# A Minibinder for an AbiEii/AbiGii Toxin Family Protein

The target was a nucleotidyl transferase of the AbiEii/AbiGii toxin family, from a Kiritimatiellia bacterium.

Target sequence: MTWENSKAITPLKRDFLKAFFSREKRFFLTGGSALGLFYLQHRYSYDLDLFSVEHLDWLELDGVMRLCARDSNADLELLRDAPTFRRYHLTTADHTEIIDIVFDVSPQIDQEKRLFGDVRVDTLHEIMLNKITTLISRCELKDIVDLYFLEQEGFQIEACFEDAQQKDGGLDPGMISLLLNSVAIVELPDYLIKPLTLEALRTYVDDLKRRMVLMAYPDETRDTP

Starting binder: DDIDEKFEELMKKLKEILRKLRRELKELADKGNDDSEEFKILFDEFQILLKILYIVKKAYKKYKEKYGDDDDDDDKFSYRN

Modelled complex:
Amino acid sequence: MTWENSKAITPLKRDFLKAFFSREKRFFLTGGSALGLFYLQHRYSYDLDLFSVEHLDWLELDGVMRLCARDSNADLELLRDAPTFRRYHLTTADHTEIIDIVFDVSPQIDQEKRLFGDVRVDTLHEIMLNKITTLISRCELKDIVDLYFLEQEGFQIEACFEDAQQKDGGLDPGMISLLLNSVAIVELPDYLIKPLTLEALRTYVDDLKRRMVLMAYPDETRDTP
Amino acid sequence: DDIDEKFEELMKKLKEILRKLRRELKELADKGNDDSEEFKILFDEFQILLKILYIVKKAYKKYKEKYGDDDDDDDKFSYRN
């Protein structure tokens, strides 16, 4: 039971994660790669999302990133640079990875993160909350797929919604129901590892729309008989 | 001040209608009728009225930015905008 044996792992991902977390104690891995490599093993994910609640200066971090690239025998390129966000491109002859570094993150409900060896990973619960917030912030098919598999594990969006609202106060089930109308499900995505049919995915999106409508504008005294 | 009251009254009325439609939708869903023609009609009505509410909210926000209390300290409480 090790993330290093996942179908989605590459030598570059493995070497980088080991090198990075040997040098940085204030970051944790989250997002689709955390979910797929460490928990569900349901799909490929090509970005490594490294979050910190602490603010480090970029000069210090650039040094760490260069050492990690050297240890991985990889070329490092900065693709995007913003005050609390950087995107790096890490390349070897055989592999390419996108590394996203994020500071000033949303409030964290779970303060204690998980350790898999030296690799610090977000909790499954926190990843669920973040995936719920993506329904309002971007509403993309891959996040809906992630929610499908998270709910197969026993999570329920309704039960997590209040906690997700603490992370994004704009989380509005009515608006989510409208945004879901724009999601086109014409073919099965090519990143899946676990089975999911096109019909099951379409049914799930329709189910989400109904569930969001039923959550919107509740009668304060009558919705919990 | 008159315009503020009219926006808020309109939004209140729209929310009341949405709550009624949502209650009807929930009653149908609790009975296993969420694939019925009646459910589909009410669902579409709900979503149309919801779009209207968001248009009204957006118009009100624009009105307040030009003519409202934009020098208030309350702007520190929202990081979403």

Every structure and every change in binding described here was predicted by computation, and none was measured.

## The binder's second helix

The first step paired Leu50Ala, in the second helix, with Ser78Asp, in the tail. It scored above the starting design and became the current lead. Leucine had touched the target's Gly174, Leu178 and Tyr217, while alanine reached only Leu178. The binder shifted, and its Arg22 gained a salt bridge to target Asp219. Perhaps the smaller side chain allowed a better fit, although Ser78Asp, which made no lasting contact, could also have contributed.

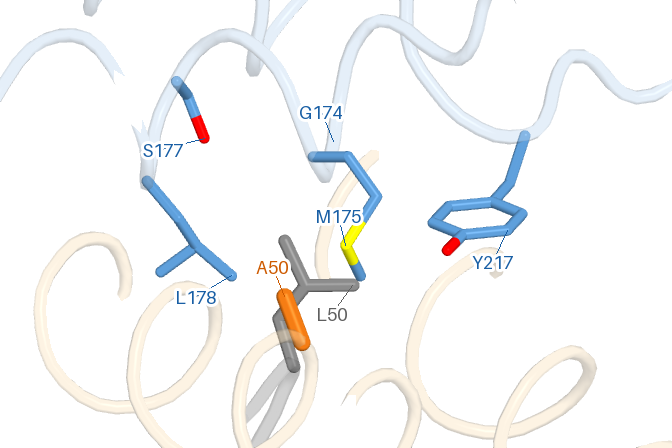
Leu50Ala, with the old side chain in gray, the new one in orange, and target Gly174, Leu178, Tyr217 and their neighbors in blue. Here and below, any dashes link polar atoms that lie close in one sampled model; the text follows the consensus of the predictions, so the two can differ.

Asp34Phe with Phe39Ile scored far below the lead. In the loop before the second helix, Asp34 had formed a salt bridge with target Arg210, and Phe39 had rested against the same arginine. The variant could not be placed reliably on the target, so disruption around Arg210 was only a plausible explanation.

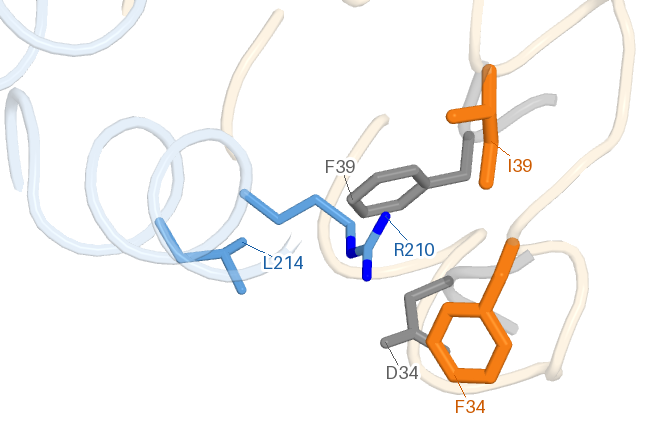
Asp34Phe and Phe39Ile beside target Arg210 and Leu214.

Leu53Tyr, alone in the second helix, scored above the lead and was carried forward. Both side chains lay against target Tyr217, and an aromatic ring may have offered it a broader surface. The gain came despite a lost salt bridge between binder Lys57 and target Asp172.

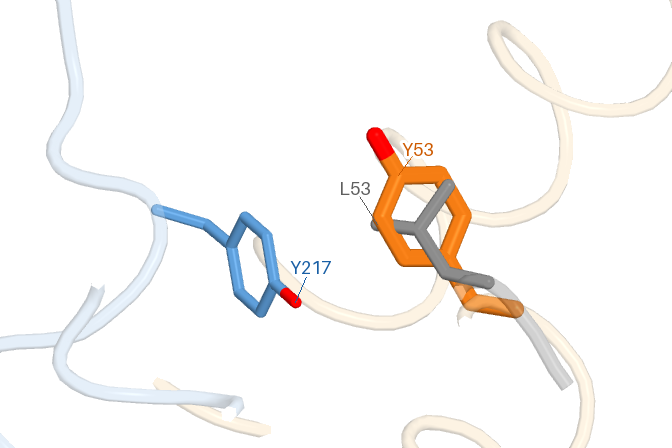
Leu53Tyr next to target Tyr217.

At the same position, Tyr53Glu scored below the new lead. Glutamate still touched target Tyr217 and even added a hydrogen bond to it, while binder Gln47 lost contacts with target Ser177 and Leu178. A carboxylate is costly to take out of water, and the new bond apparently did not make up for the missing ring.

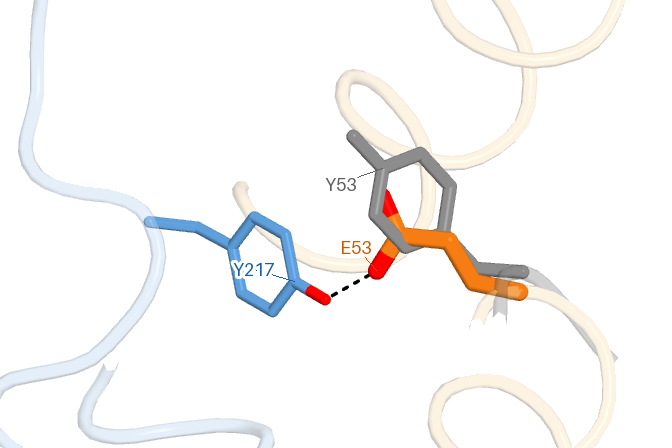
Tyr53Glu next to target Tyr217.

## The first helix and the tail

Leu18Met and Tyr79His together scored far below the current lead. In the first helix, methionine kept leucine's contact with target Tyr217. In the tail, tyrosine had leaned on target Phe51, whereas histidine found no stable partner. Either that loss or the more flexible methionine could have been responsible.

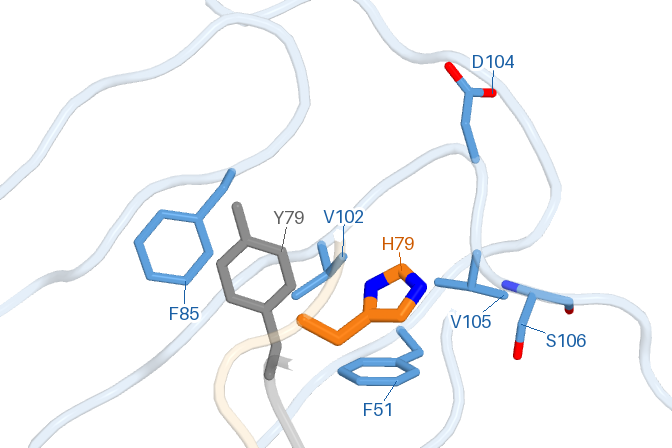
Tyr79His with target residues including Phe51, Phe85 and Val102.

Next came Lys15Trp with Lys76Arg, which scored far below the lead. Binder Lys15 had lain against target Tyr217, and Lys76 in the tail had only grazed target Asp168. No trustworthy model of the complex emerged. Tryptophan may have been too bulky for a space that suited slender lysine, but it was not tested alone.

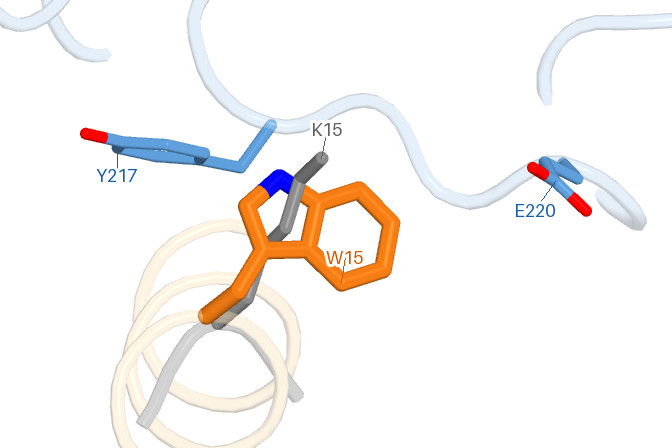
Lys15Trp near target Tyr217 and Glu220.

## The target's stretch from Lys209 to Asp219

The combination of Arg23His, Phe43His and Tyr53Phe scored far below the lead. In the first helix, position 23 traded a salt bridge with target Asp219 for a hydrogen bond. In the second, Phe43 had spanned target Lys209, Arg210 and Val213, but the more polar histidine met only Val213. Phe53 stayed against target Tyr217. Lost charge pairing and reduced nonpolar contact were both plausible costs.

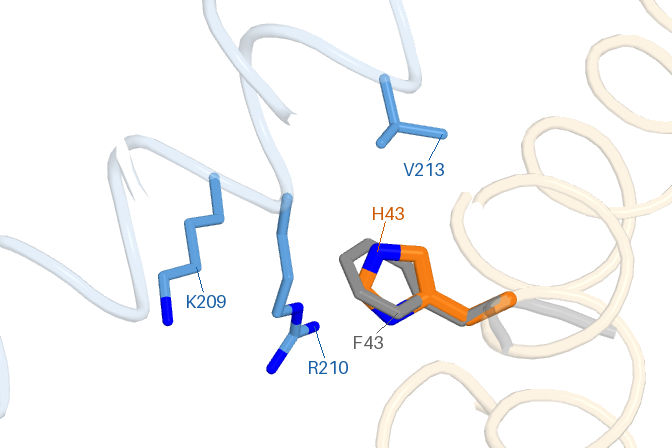
Phe43His with target Lys209, Arg210 and Val213.

With Arg19Tyr, Arg22Lys and Phe43Leu, the design scored far below the lead. Arg19, in the first helix, had hydrogen-bonded to the target backbone at Tyr217 and Pro218; tyrosine bonded to Asp219 instead. Lys22 retained backbone hydrogen bonds, but both it and binder Arg23 lacked the earlier salt bridges to Asp219. Leu43 hardly reached target Val213. This again suggested a need for charge pairing and a broad ring, without separating the two.

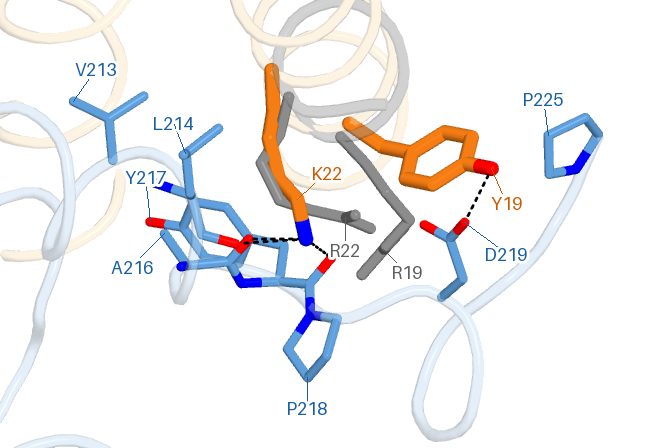
Arg22Lys and Arg19Tyr with target residues including Leu214, Tyr217, Pro218 and Asp219.

## Around the target's Ser177 and Leu178

Ala50Asn, accompanied by Arg80Asn and Asn81Gln at the tail's tip, scored above the lead, and all three mutations were kept. Where alanine had merely touched target Leu178, asparagine also hydrogen-bonded to target Ser177, Tyr217 and the backbone of Gly174. The binder moved, and its tip let go of target Gly32, Asp47 and Arg138. A short amide satisfying nearby polar groups was an attractive explanation, though the tail changes may also have mattered.

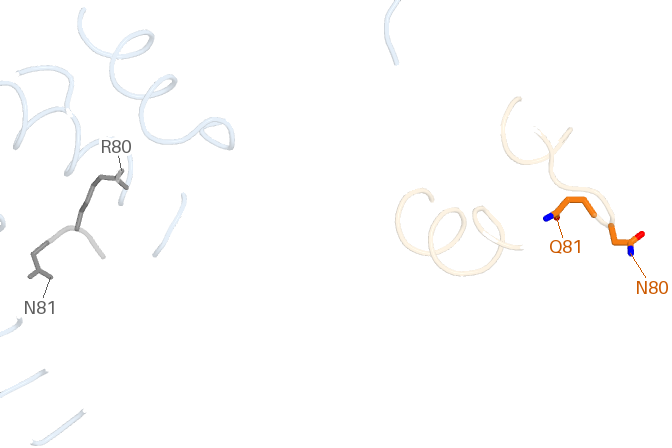
Asn81Gln and Arg80Asn, with the old binder laid onto the new pose and no target residue close enough to draw.

Phe46Val, Gln47Val and Lys51Met, all in the second helix, scored far below this new lead. Phe46 had contacted target Val213 and Tyr217, Gln47 had hydrogen-bonded to target Ser177, and Lys51 had rested on target Leu178. The variant's placement was too uncertain to interpret. Valine supplies neither a ring nor side-chain hydrogen bonds, and it is a poor helix former, any of which might have hurt.

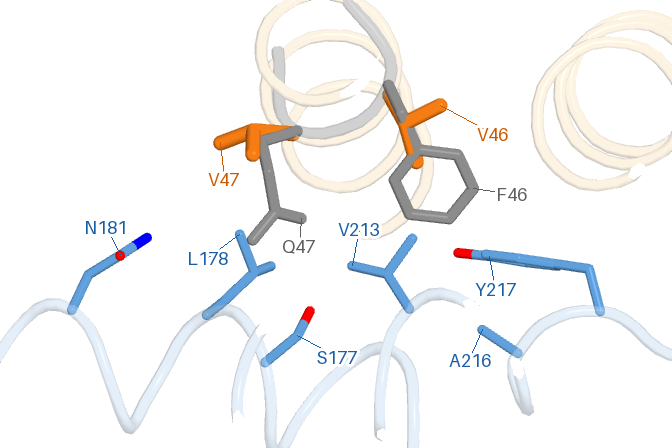
Gln47Val and Phe46Val laid onto the earlier design's pose, with target residues including Ser177, Leu178, Val213 and Tyr217.

A step combining Glu8Lys, Lys15Arg and Asn50Gln scored below the lead. Position 8 stayed out of the interface, and Arg15 preserved the contact with target Tyr217. Glutamine kept the hydrogen bond to Tyr217 but lost those to target Gly174 and Ser177, and the binder shifted. Its extra methylene may have carried the amide past those partners.

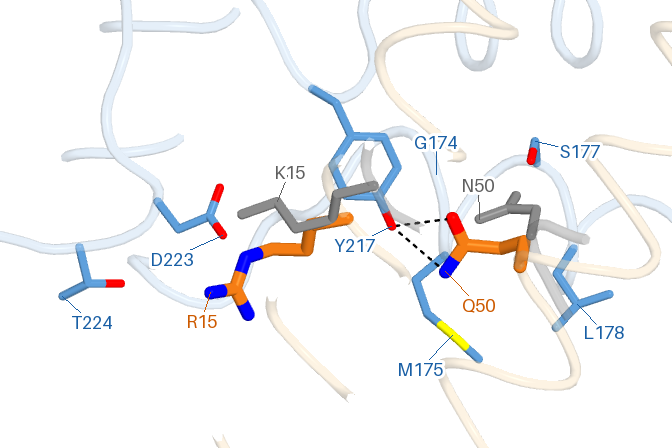
Asn50Gln and Lys15Arg with target residues including Gly174, Ser177, Leu178 and Tyr217.

## Around the target's Val213, Leu214 and Tyr217

Arg19Phe, Phe46Ile and Tyr53Arg scored far below the current lead. Phe19 could not reproduce arginine's hydrogen bond to the backbone of target Pro218, and Ile46 reached target Val213 but no longer Tyr217. Arg53 gained a salt bridge to target Asp172 and hydrogen-bonded to Tyr217 instead of lying against it. As the binder moved, its Lys15 also left Tyr217. The new polar contacts seemingly could not offset the disturbed packing around that ring.

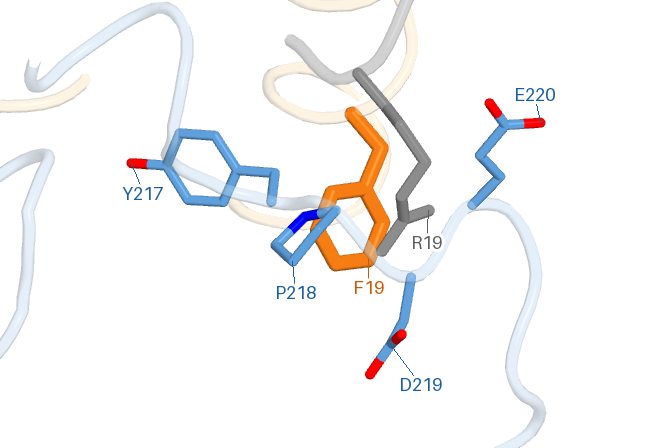
Arg19Phe with target Tyr217, Pro218, Asp219 and Glu220.

The variant carrying Glu8Val, Leu18Ile and Phe46Lys scored far below the lead. Binder Leu18 and Phe46 had both bordered target Tyr217, while Glu8 had no regular partner. A charge in phenylalanine's nonpolar place was a likely problem, but the prediction gave no dependable arrangement in which to check it.

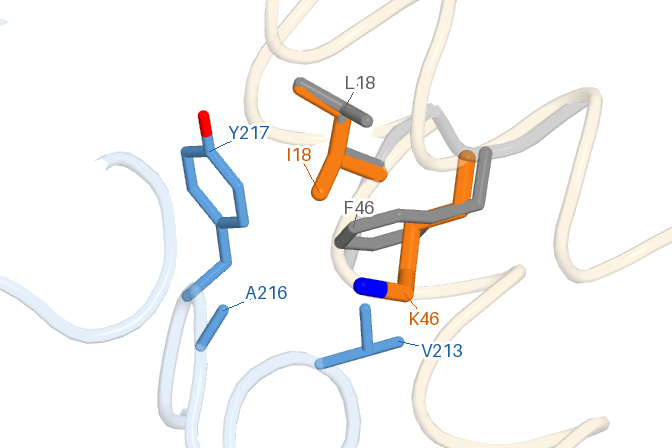
Phe46Lys and Leu18Ile laid onto the earlier design's pose, with target Val213, Ala216 and Tyr217.

Lys26Arg, in the first helix, scored about level with the lead and was not adopted. Lysine had only brushed target Leu214, whereas arginine settled against it and hydrogen-bonded to its backbone. The contacts did not explain why this brought no gain.

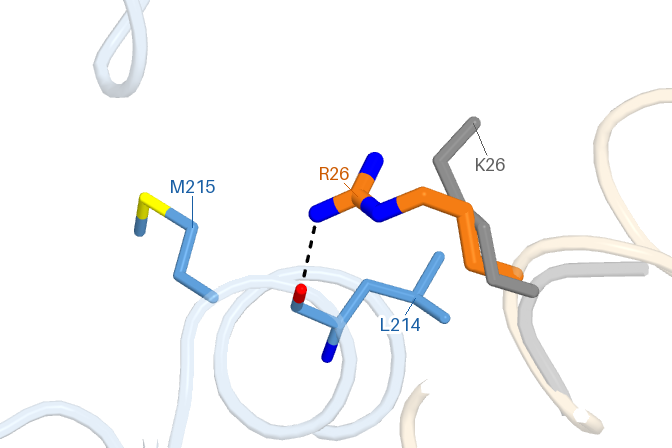
Lys26Arg beside target Leu214 and Met215.

Together, Arg22Lys, Phe39Leu and Phe43Val scored far below the lead. Lys22 again bonded to the target backbone without arginine's salt bridge to Asp219. Leu39 still met target Arg210, as did Val43, but valine lost phenylalanine's reach to target Lys209 and Val213. Binder Asn50 also lost its hydrogen bond to target Ser177. Several conservative-looking mutations may thus have added up to a large cost.

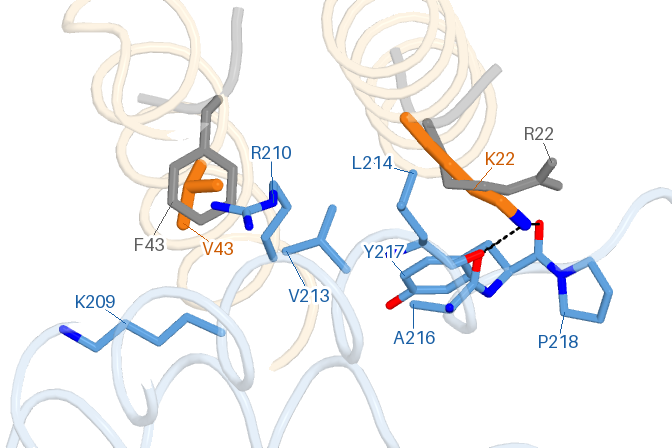
Arg22Lys and Phe43Val with target residues including Lys209, Arg210, Val213, Leu214 and Tyr217.

## The interface as a whole

The best design was the lead produced by Ala50Asn, Arg80Asn and Asn81Gln. Relative to the start, it carried Leu50Asn, Leu53Tyr, Ser78Asp, Arg80Asn and Asn81Gln. It scored far above the starting binder, and its interface was predicted with confidence.

Final binder: DDIDEKFEELMKKLKEILRKLRRELKELADKGNDDSEEFKILFDEFQILNKIYYIVKKAYKKYKEKYGDDDDDDDKFDYNQ

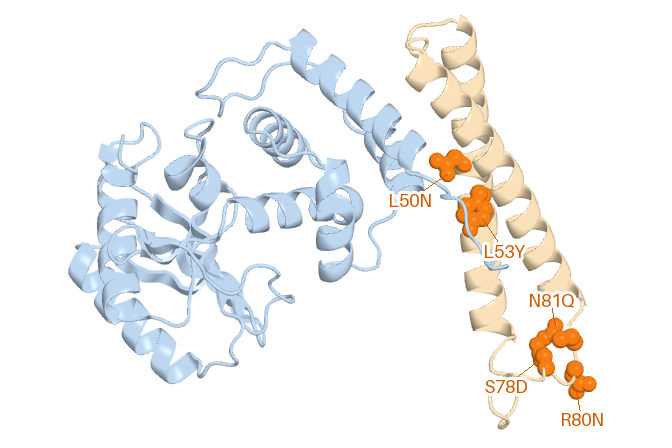
The whole final complex, with the target in pale blue, the binder in pale orange and the side chains that differ from the start as orange spheres.

The predictions favored a binder whose two helices surrounded target Tyr217, using Lys15, Leu18, Arg19, Phe46, Asn50 and Tyr53. The cleanest evidence came from position 53, where single mutations placed tyrosine above both leucine and glutamate.

The other preferences were inferred from grouped mutations. They pointed to a short amide at binder position 50, reaching target Gly174, Ser177 and Tyr217. They favored arginines at 19, 22 and 23, facing target Asp219 and the nearby backbone, and phenylalanines at 39, 43 and 46, covering the target helix around Arg210 and Val213. Binder Gln47, Lys51 and the never-mutated Tyr54 completed the interface along target Asp172 to Leu178.

The changes to avoid, by these predictions, were shrinking those phenylalanines, putting a charge at 46 or 53, lengthening the amide at 50 and giving up the salt bridges to target Asp219.